# Mutating a nanobody against a nucleotidyltransferase substrate binding protein

Our target is a nucleotidyltransferase substrate binding protein from Pseudomonadota.

Target sequence: MDKIKTDNLRKAQNTFERFRQDMKTDRDQAGAVQAFEFCYELSWKLMKRVLESQGQETGSPKDTFRKAALEKLIDDPEIWFEFQKKRNLTTHTYEQEILKEIVSSFDDFSLEIQRRLERVEELMG

Starting nanobody, numbered sequentially along the chain: EVQLVESGGGLVQAGDSLRLSCTASGRIFSFFAMAWFRQAPGKEREFVSVIALGGGKTDYADSVRGRFSISADSAKNTVYLQMNSLKPEDTAVYYCAVVFGVDDDLTTDDDGVLHWGQGTQVTVSS

Backbone model:
Amino acid sequence: MDKIKTDNLRKAQNTFERFRQDMKTDRDQAGAVQAFEFCYELSWKLMKRVLESQGQETGSPKDTFRKAALEKLIDDPEIWFEFQKKRNLTTHTYEQEILKEIVSSFDDFSLEIQRRLERVEELMG
Amino acid sequence: EVQLVESGGGLVQAGDSLRLSCTASGRIFSFFAMAWFRQAPGKEREFVSVIALGGGKTDYADSVRGRFSISADSAKNTVYLQMNSLKPEDTAVYYCAVVFGVDDDLTTDDDGVLHWGQGTQVTVSS
């Protein structure tokens, strides 16, 4: 577990929570979406680093989620497949219905990020 | 999606100066930061400098502090790295990066990087 840090994801989590509490305008929503992108990217890279520290190789995000589930780092890879779909939609946030679809996942994403942080920190210590 | 393009690299002599530029396409919110990393042949990529886009706070690796200066022009989505008193040890590919950074909480390691540029070569001859 050497060099596995959660600090960057915790910073991104705090920013995500701050922005999603304040989504009154399109501009505020766009900020929350960009913070969601950061949280997603840092989360799967964190899982990848944990799995590699345990001697596994990972390639794609989906491969990472499947292996993370087998190692009980996450409970269900399908939840993360859905987050990946929402992450991929972020290139279309100028469309209101796509933006609403991404935002609809924020409550579930918030809970999952906290669970992953707690799980990784348990493994480290 | 943010894309980063570095420019300004080249071959110079020890003691010379160079200025690197990094232009971002797409929207970068003020709670993000932009950083420079570098990778010398056969070495790991290392942090060089970072600037918060909202508050303008900066940080530097000890090896370049006092010689390098980072600045930003948010109207042009551009970050600059002024490199003075260059040494042969500064020879590397320099990468621009988007990192998370709010005011006093700047990322200085590569596991917090969201987007990398393609890199620009700086070569300092003795």

Nothing here has been measured at the bench: every structure and every effect on binding is a model's prediction.

## Leu114Arg

We begin in the nanobody's CDR3 loop, where Leu114 rests against the target's Phe38 and Glu41, and we make it arginine. This design ranks lower than the start. The complex cannot be modelled reliably, so we have no new contacts to inspect. Perhaps, in these surroundings, a charged side chain replaces leucine's hydrophobic contact poorly.

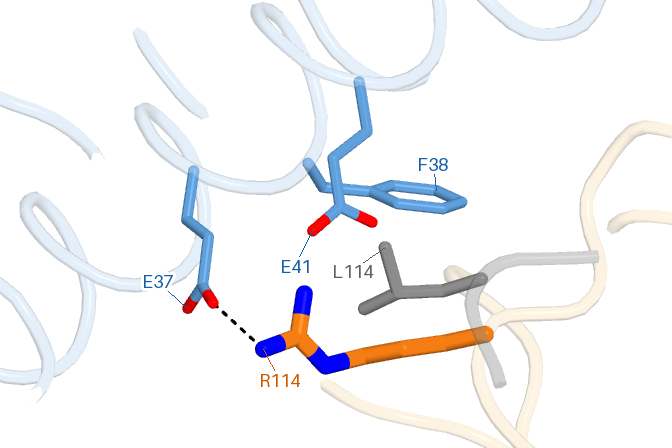
Leu114Arg near target Glu37, Phe38 and Glu41, with the old side chain in gray, the new one in orange and target residues in blue. Throughout, dashed lines are the polar contacts of just the one model drawn; the text counts only contacts that most of the models share.

## Phe32Tyr and Leu114Arg

Now we pair that arginine with a tyrosine in CDR1, where Phe32 lies against target Gln34 and Phe38. The pair also scores below the start, with an uncertain placement. Since the arginine loses ground by itself, we learn little about the tyrosine.

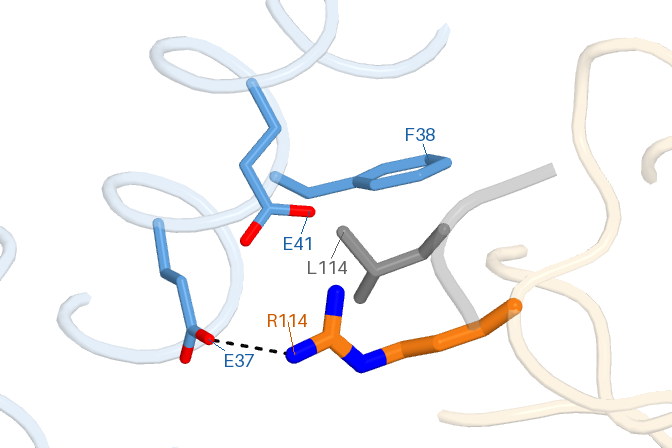
Leu114Arg beside target Glu37, Phe38 and Glu41.

## Arg27Asp, Phe29Tyr and Asp109His

In CDR1, the nanobody's Arg27 has a backbone hydrogen bond with target Gln34, and Phe29 covers target Ala30, Gly31 and Gln34. In CDR3, Asp109 forms a salt bridge with target Lys5 and a hydrogen bond with target Asn8. Changing all three is predicted to be damaging. No dependable structure emerges, and although the altered charges are suspects, we cannot single out a mutation.

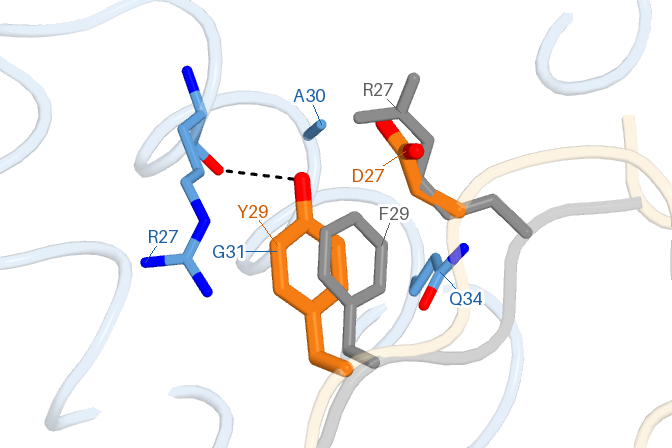
Phe29Tyr and Arg27Asp with target Arg27, Ala30, Gly31 and Gln34.

## Phe32Leu

Here Phe32 trades the ring that touches target Gln34 and Phe38 for a smaller, aliphatic side chain. The mutation is predicted to be tolerated, ranking about level with the start, which we keep. Leu32 holds on to Phe38 but loses Gln34, while the nanobody's Asp111 gains contact with target Arg49. Apparently the ring is dispensable in this design.

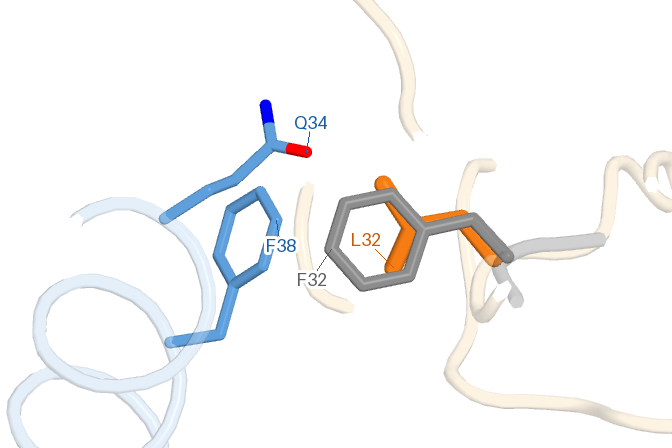
Phe32Leu beside target Gln34 and Phe38.

## Asp111Leu

Asp111, in CDR3, hydrogen-bonds to Asn8 on a target helix. With leucine there, we get a poorer predicted binder. Its position on the target is unresolved, but a hydrocarbon side chain cannot form hydrogen bonds, which may explain the drop.

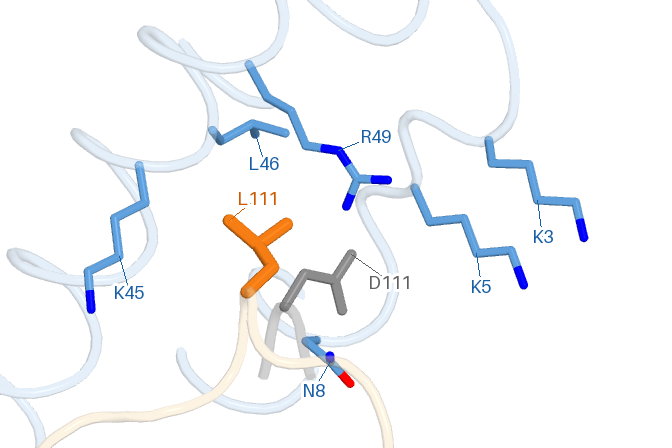
Asp111Leu among target residues including Lys5, Asn8, Lys45 and Arg49.

## Asp109Asn

Next we keep the shape of Asp109, the partner of target Lys5 and Asn8, and remove its charge. The design ranks lower than the start and yields no trustworthy complex. Asparagine can hydrogen-bond but cannot form a salt bridge, so the carboxylate itself probably matters.

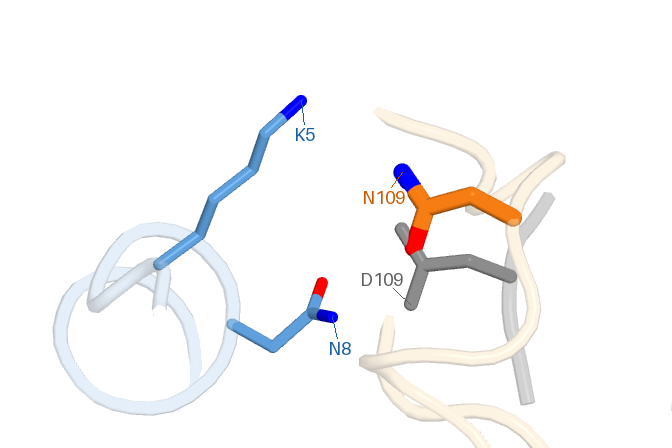
Asp109Asn near target Lys5 and Asn8.

## Thr107Asn

Thr107 is another CDR3 residue hydrogen-bonded to target Asn8. Exchanging its hydroxyl for an amide is predicted to be damaging. The binding geometry is unclear, though the result suggests that being polar is not enough here.

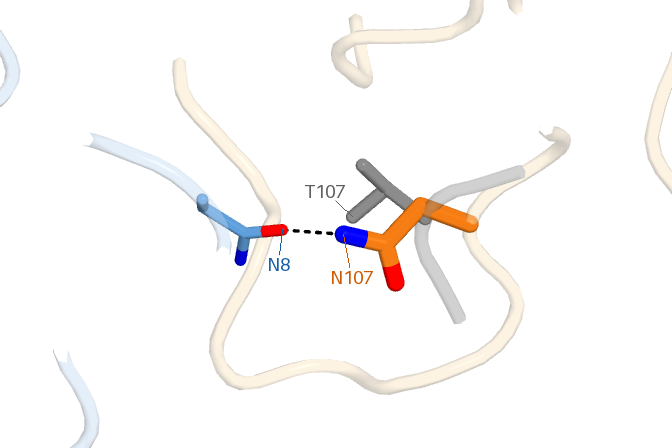
Thr107Asn beside target Asn8.

## Thr107Asp

What if that same partner of target Asn8 becomes aspartate? This too scores below the start, without a reliable structure. With both a neutral and a charged replacement losing ground, threonine's short, branched shape may be what suits this loop.

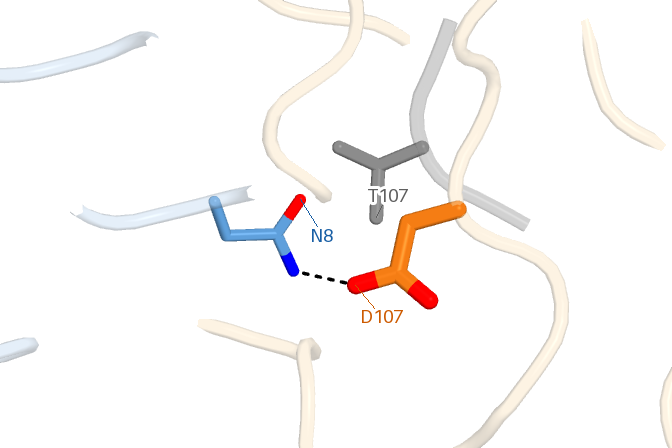
Thr107Asp beside target Asn8.

## Phe29Tyr

Now we add just a hydroxyl to Phe29, the CDR1 ring over target Ala30, Gly31 and Gln34. The mutation is predicted to be advantageous, and we carry it forward in the best design so far.

Tyr29 now lies against Gln34 alone. The nanobody's Arg27 exchanges its bond to Gln34 for one to the backbone of target Thr90, and its Phe31 leaves target Thr15. The hydroxyl has no evident partner, so the gain may come from the loop settling differently.

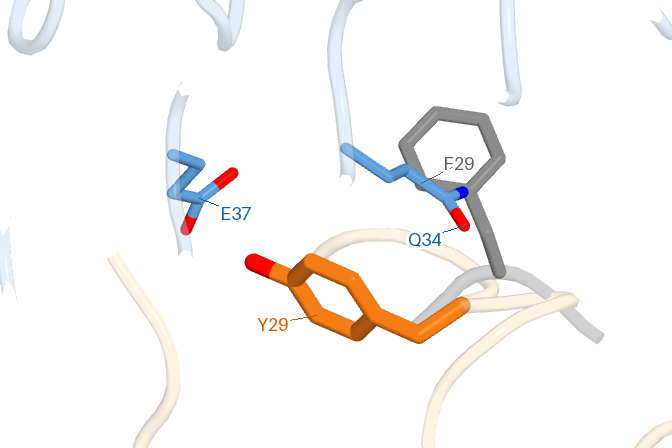
Phe29Tyr near target Gln34 and Glu37, with the two designs superimposed.

## Phe31Tyr, Asp109Tyr and Leu114Met

In this background, CDR1's Phe31 nestles among target Phe19, Arg27, Gly31 and Gln34, with a backbone hydrogen bond to Gln34. Asp109 bonds to target Asn8, while Leu114 contacts target Phe38 and Glu41 and has a backbone hydrogen bond with Lys45. Mutating all three ranks far lower than the best design so far. We get no credible complex; disturbing Phe31's snug site and losing the Asp109 carboxylate could both contribute.

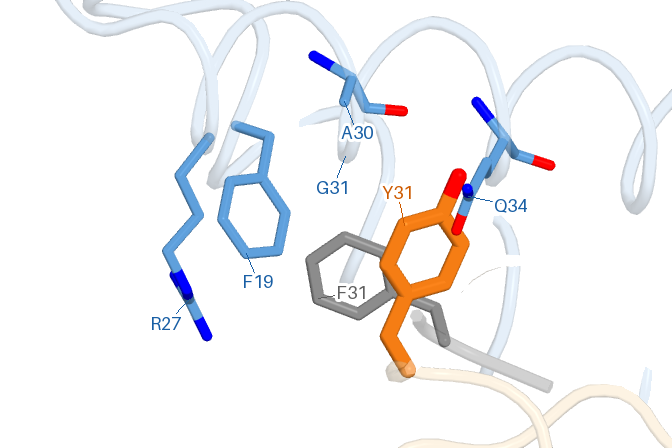
Phe31Tyr, overlaid on the earlier design, with target Phe19, Arg27, Ala30, Gly31 and Gln34.

## Phe32Trp and Leu114His

Both Phe32 and Leu114 touch target Phe38, and Leu114 also meets Glu41 and Lys45. With tryptophan and histidine in their places, the design is a poorer predicted binder. Its arrangement is uncertain, so crowding around Phe38 is only a guess.

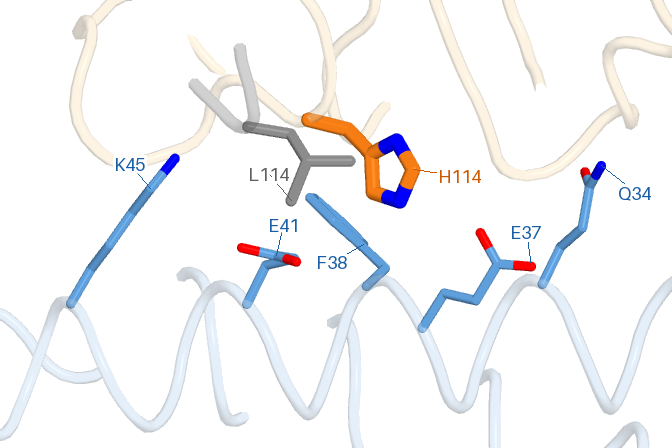
Leu114His with target Gln34, Glu37, Phe38, Glu41 and Lys45.

## Phe31Met, Asp105Ser and Gly112Gln

This design removes the Phe31 ring from its site by target Phe19 and shortens CDR3's Asp105, which leans on target Lys11. It also adds a side chain at Gly112, which only grazes target Asn8 and Leu42. It scores far below the best design so far and cannot be placed with confidence. Flexible methionine may fill the ring's site poorly, but the other mutations could be responsible too.

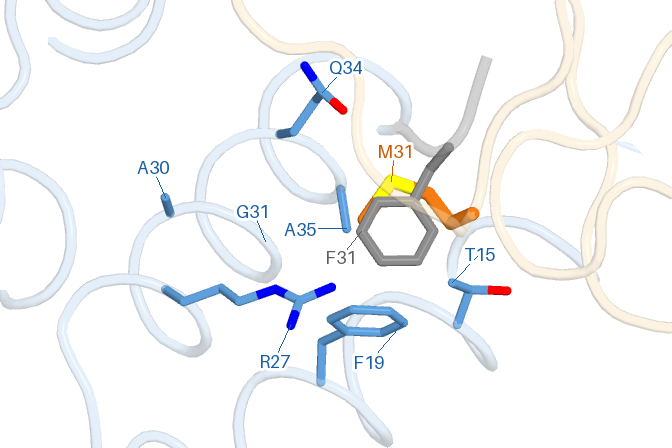
Phe31Met among target residues including Thr15, Phe19, Gly31 and Ala35.

## Tyr29Gln and Asp109Lys

Here we replace the Tyr29 ring against target Gln34 and reverse the charge of Asp109 beside target Asn8. The combination is predicted to be severely damaging, and the modelled complex is unreliable. Every design that replaces Asp109 has ranked lower, which points toward the lysine without clearing the glutamine.

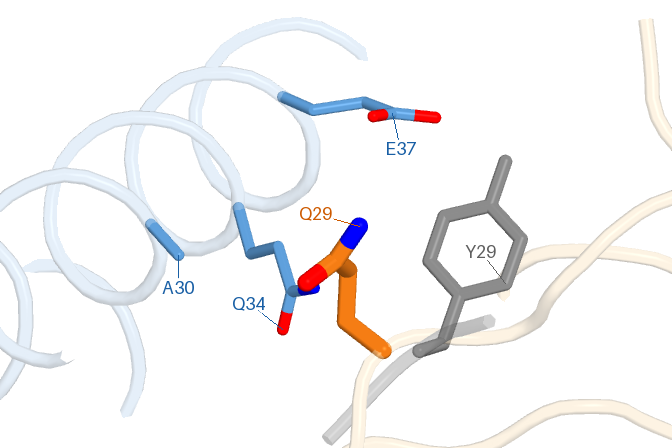
Tyr29Gln, overlaid on the earlier design, near target Ala30, Gln34 and Glu37.

## Val99His, Asp105His and Leu114Ile

These mutations all fall in CDR3. Val99 brushes target Phe38, Asp105 contacts target Lys11, and Leu114 sits against target Phe38 and Glu41. The result is a much poorer predicted binder. With no dependable structure, we have no contacts to explain why.

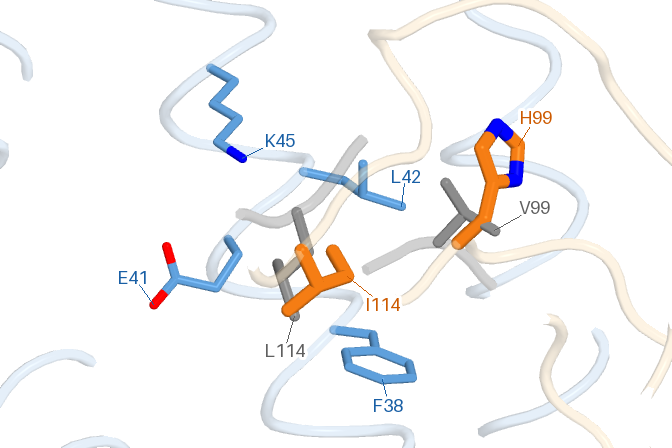
Leu114Ile and Val99His near target Phe38, Glu41, Leu42 and Lys45.

## Ser30Asp, Gly112Phe and Leu114Arg

Ser30, in CDR1, scarcely reaches target Gln34, and Gly112 is similarly marginal at target Asn8 and Leu42. Leu114 still meets target Phe38, Glu41 and Lys45. We introduce an acid, a ring and a base, respectively. This design ranks far higher, and all three mutations join Tyr29 in the best design so far.

The nanobody shifts on the target. Asp30 forms a salt bridge with target Arg27, and Phe112 fills space against target Asn8, Phe38 and Leu42. Arg114 touches Phe38 and pairs with target Glu37, although the target's like-charged Arg87 is close. Tyr29 moves from Gln34 to target Arg27 and Ala30, and Phe100 gains Gln34. Meanwhile, the nanobody's own Arg27 lets go of target Glu37 and Thr90.

Added hydrophobic contact and complementary charges plausibly work together, though no mutation can take sole credit. Recall that Leu114Arg alone ranked lower than the start, so its value seems to depend on its surroundings.

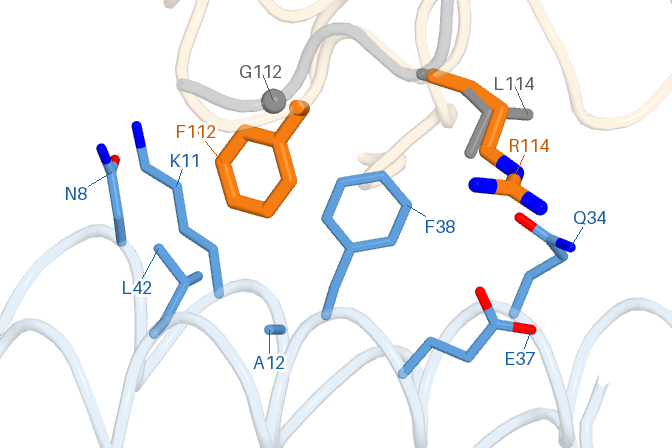
Leu114Arg and Gly112Phe, with the two designs superimposed, near target Asn8, Glu37, Phe38 and Leu42.

## Val102Tyr and Arg114Leu

We now enlarge CDR3's Val102, which touches target Lys11, and return Arg114, the partner of target Glu37 and Phe38, to leucine. The design scores far below the best design so far. Tyr102 contacts target Arg18 instead of Lys11, and Leu114 retains Phe38 but offers no salt bridge. Either loss could account for the fall.

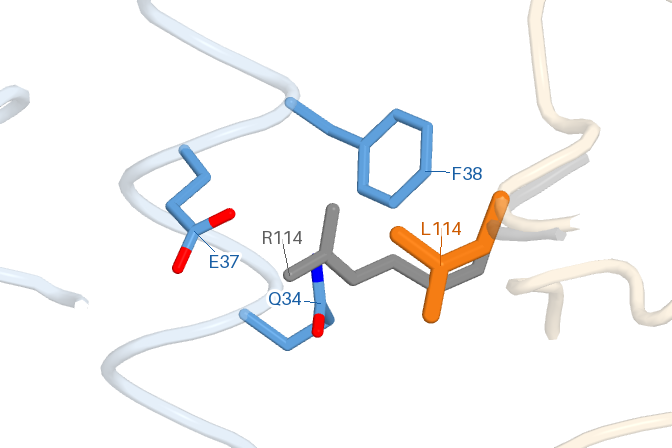
Arg114Leu beside target Gln34, Glu37 and Phe38.

## Phe32Tyr and Gly101Gln

At this point Phe32 rests against target Gln34, while Gly101, in CDR3, makes only glancing contact with target Thr15. With tyrosine and glutamine there, we have a better predicted binder, and we keep both mutations.

Tyr32 preserves the contact with Gln34 and adds a hydrogen bond to it. Gln101 merely skims target Thr15 and Arg18, but nearby Asp103 in the nanobody gains a salt bridge with target Lys11. Either new polar interaction may help, and this design does not separate the two mutations.

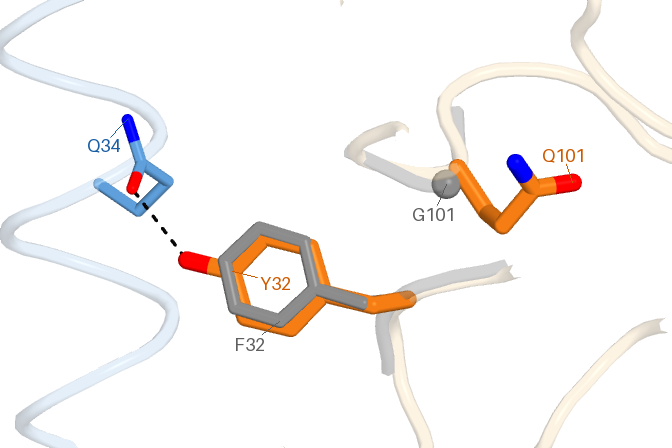
The Phe32Tyr and Gly101Gln design, with target Gln34.

## Phe100Ser and Asp103Phe

CDR3's Phe100 spans target Thr15, Phe19, Gln34, Ala35 and Phe38, while Asp103 lies against target Lys11 in a salt bridge. Shrinking the first and making the second aromatic is predicted to be highly damaging. Ser100 reaches only Phe38, and Phe103 turns to target Arg18. The likely cost is a vacated hydrophobic site together with a lost charge pair.

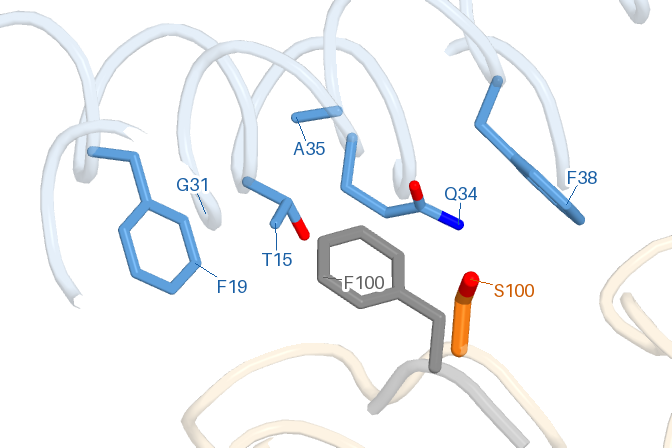
Phe100Ser with target Thr15, Phe19, Gly31, Gln34, Ala35 and Phe38.

## The resulting nanobody

The best design overall carries Phe29Tyr, Ser30Asp, Phe32Tyr, Gly101Gln, Gly112Phe and Leu114Arg. It ranks far higher than the start, and its interface is predicted with confidence.

Final sequence: EVQLVESGGGLVQAGDSLRLSCTASGRIYDFYAMAWFRQAPGKEREFVSVIALGGGKTDYADSVRGRFSISADSAKNTVYLQMNSLKPEDTAVYYCAVVFQVDDDLTTDDDFVRHWGQGTQVTVSS

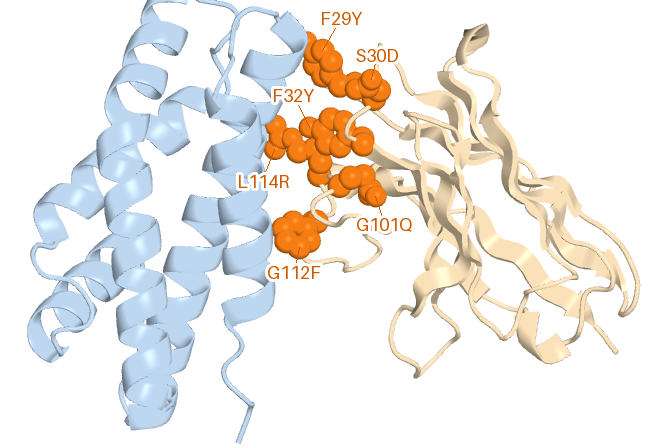
The whole final complex, with the target in pale blue, the nanobody in pale orange and side chains that differ from the start as orange spheres.

## What this target wants from a binder

The predictions favor aromatic side chains against the target's helices. The nanobody's Phe31 and Phe100 meet at target Phe19, Phe100 extends to Ala35 and Phe38, and Phe112 covers Phe38 and Leu42. Small, hydrophobic Val102 lies against target Lys11 and Thr15.

Around these, they favor well-matched polar groups. Asp30 pairs with target Arg27 and Asp103 with target Lys11, while Asp109 and Asp111 hydrogen-bond to target Asn8. Tyr29 bonds to target Asp26, and Tyr32 to target Gln34. Arg114 also ends up bonded to Gln34 rather than Glu37, and it is favored only in designs that also carry Asp30 and Phe112.

The clearest things to avoid, because single mutations test them in the starting design, are removing the acid at nanobody position 109 or 111 and replacing Thr107 with asparagine or aspartate. Designs that replace Phe31 or Phe100 rank far lower too, though always with other mutations present. The predictions therefore favor keeping those rings and acids while building contact from positions that scarcely reach the target.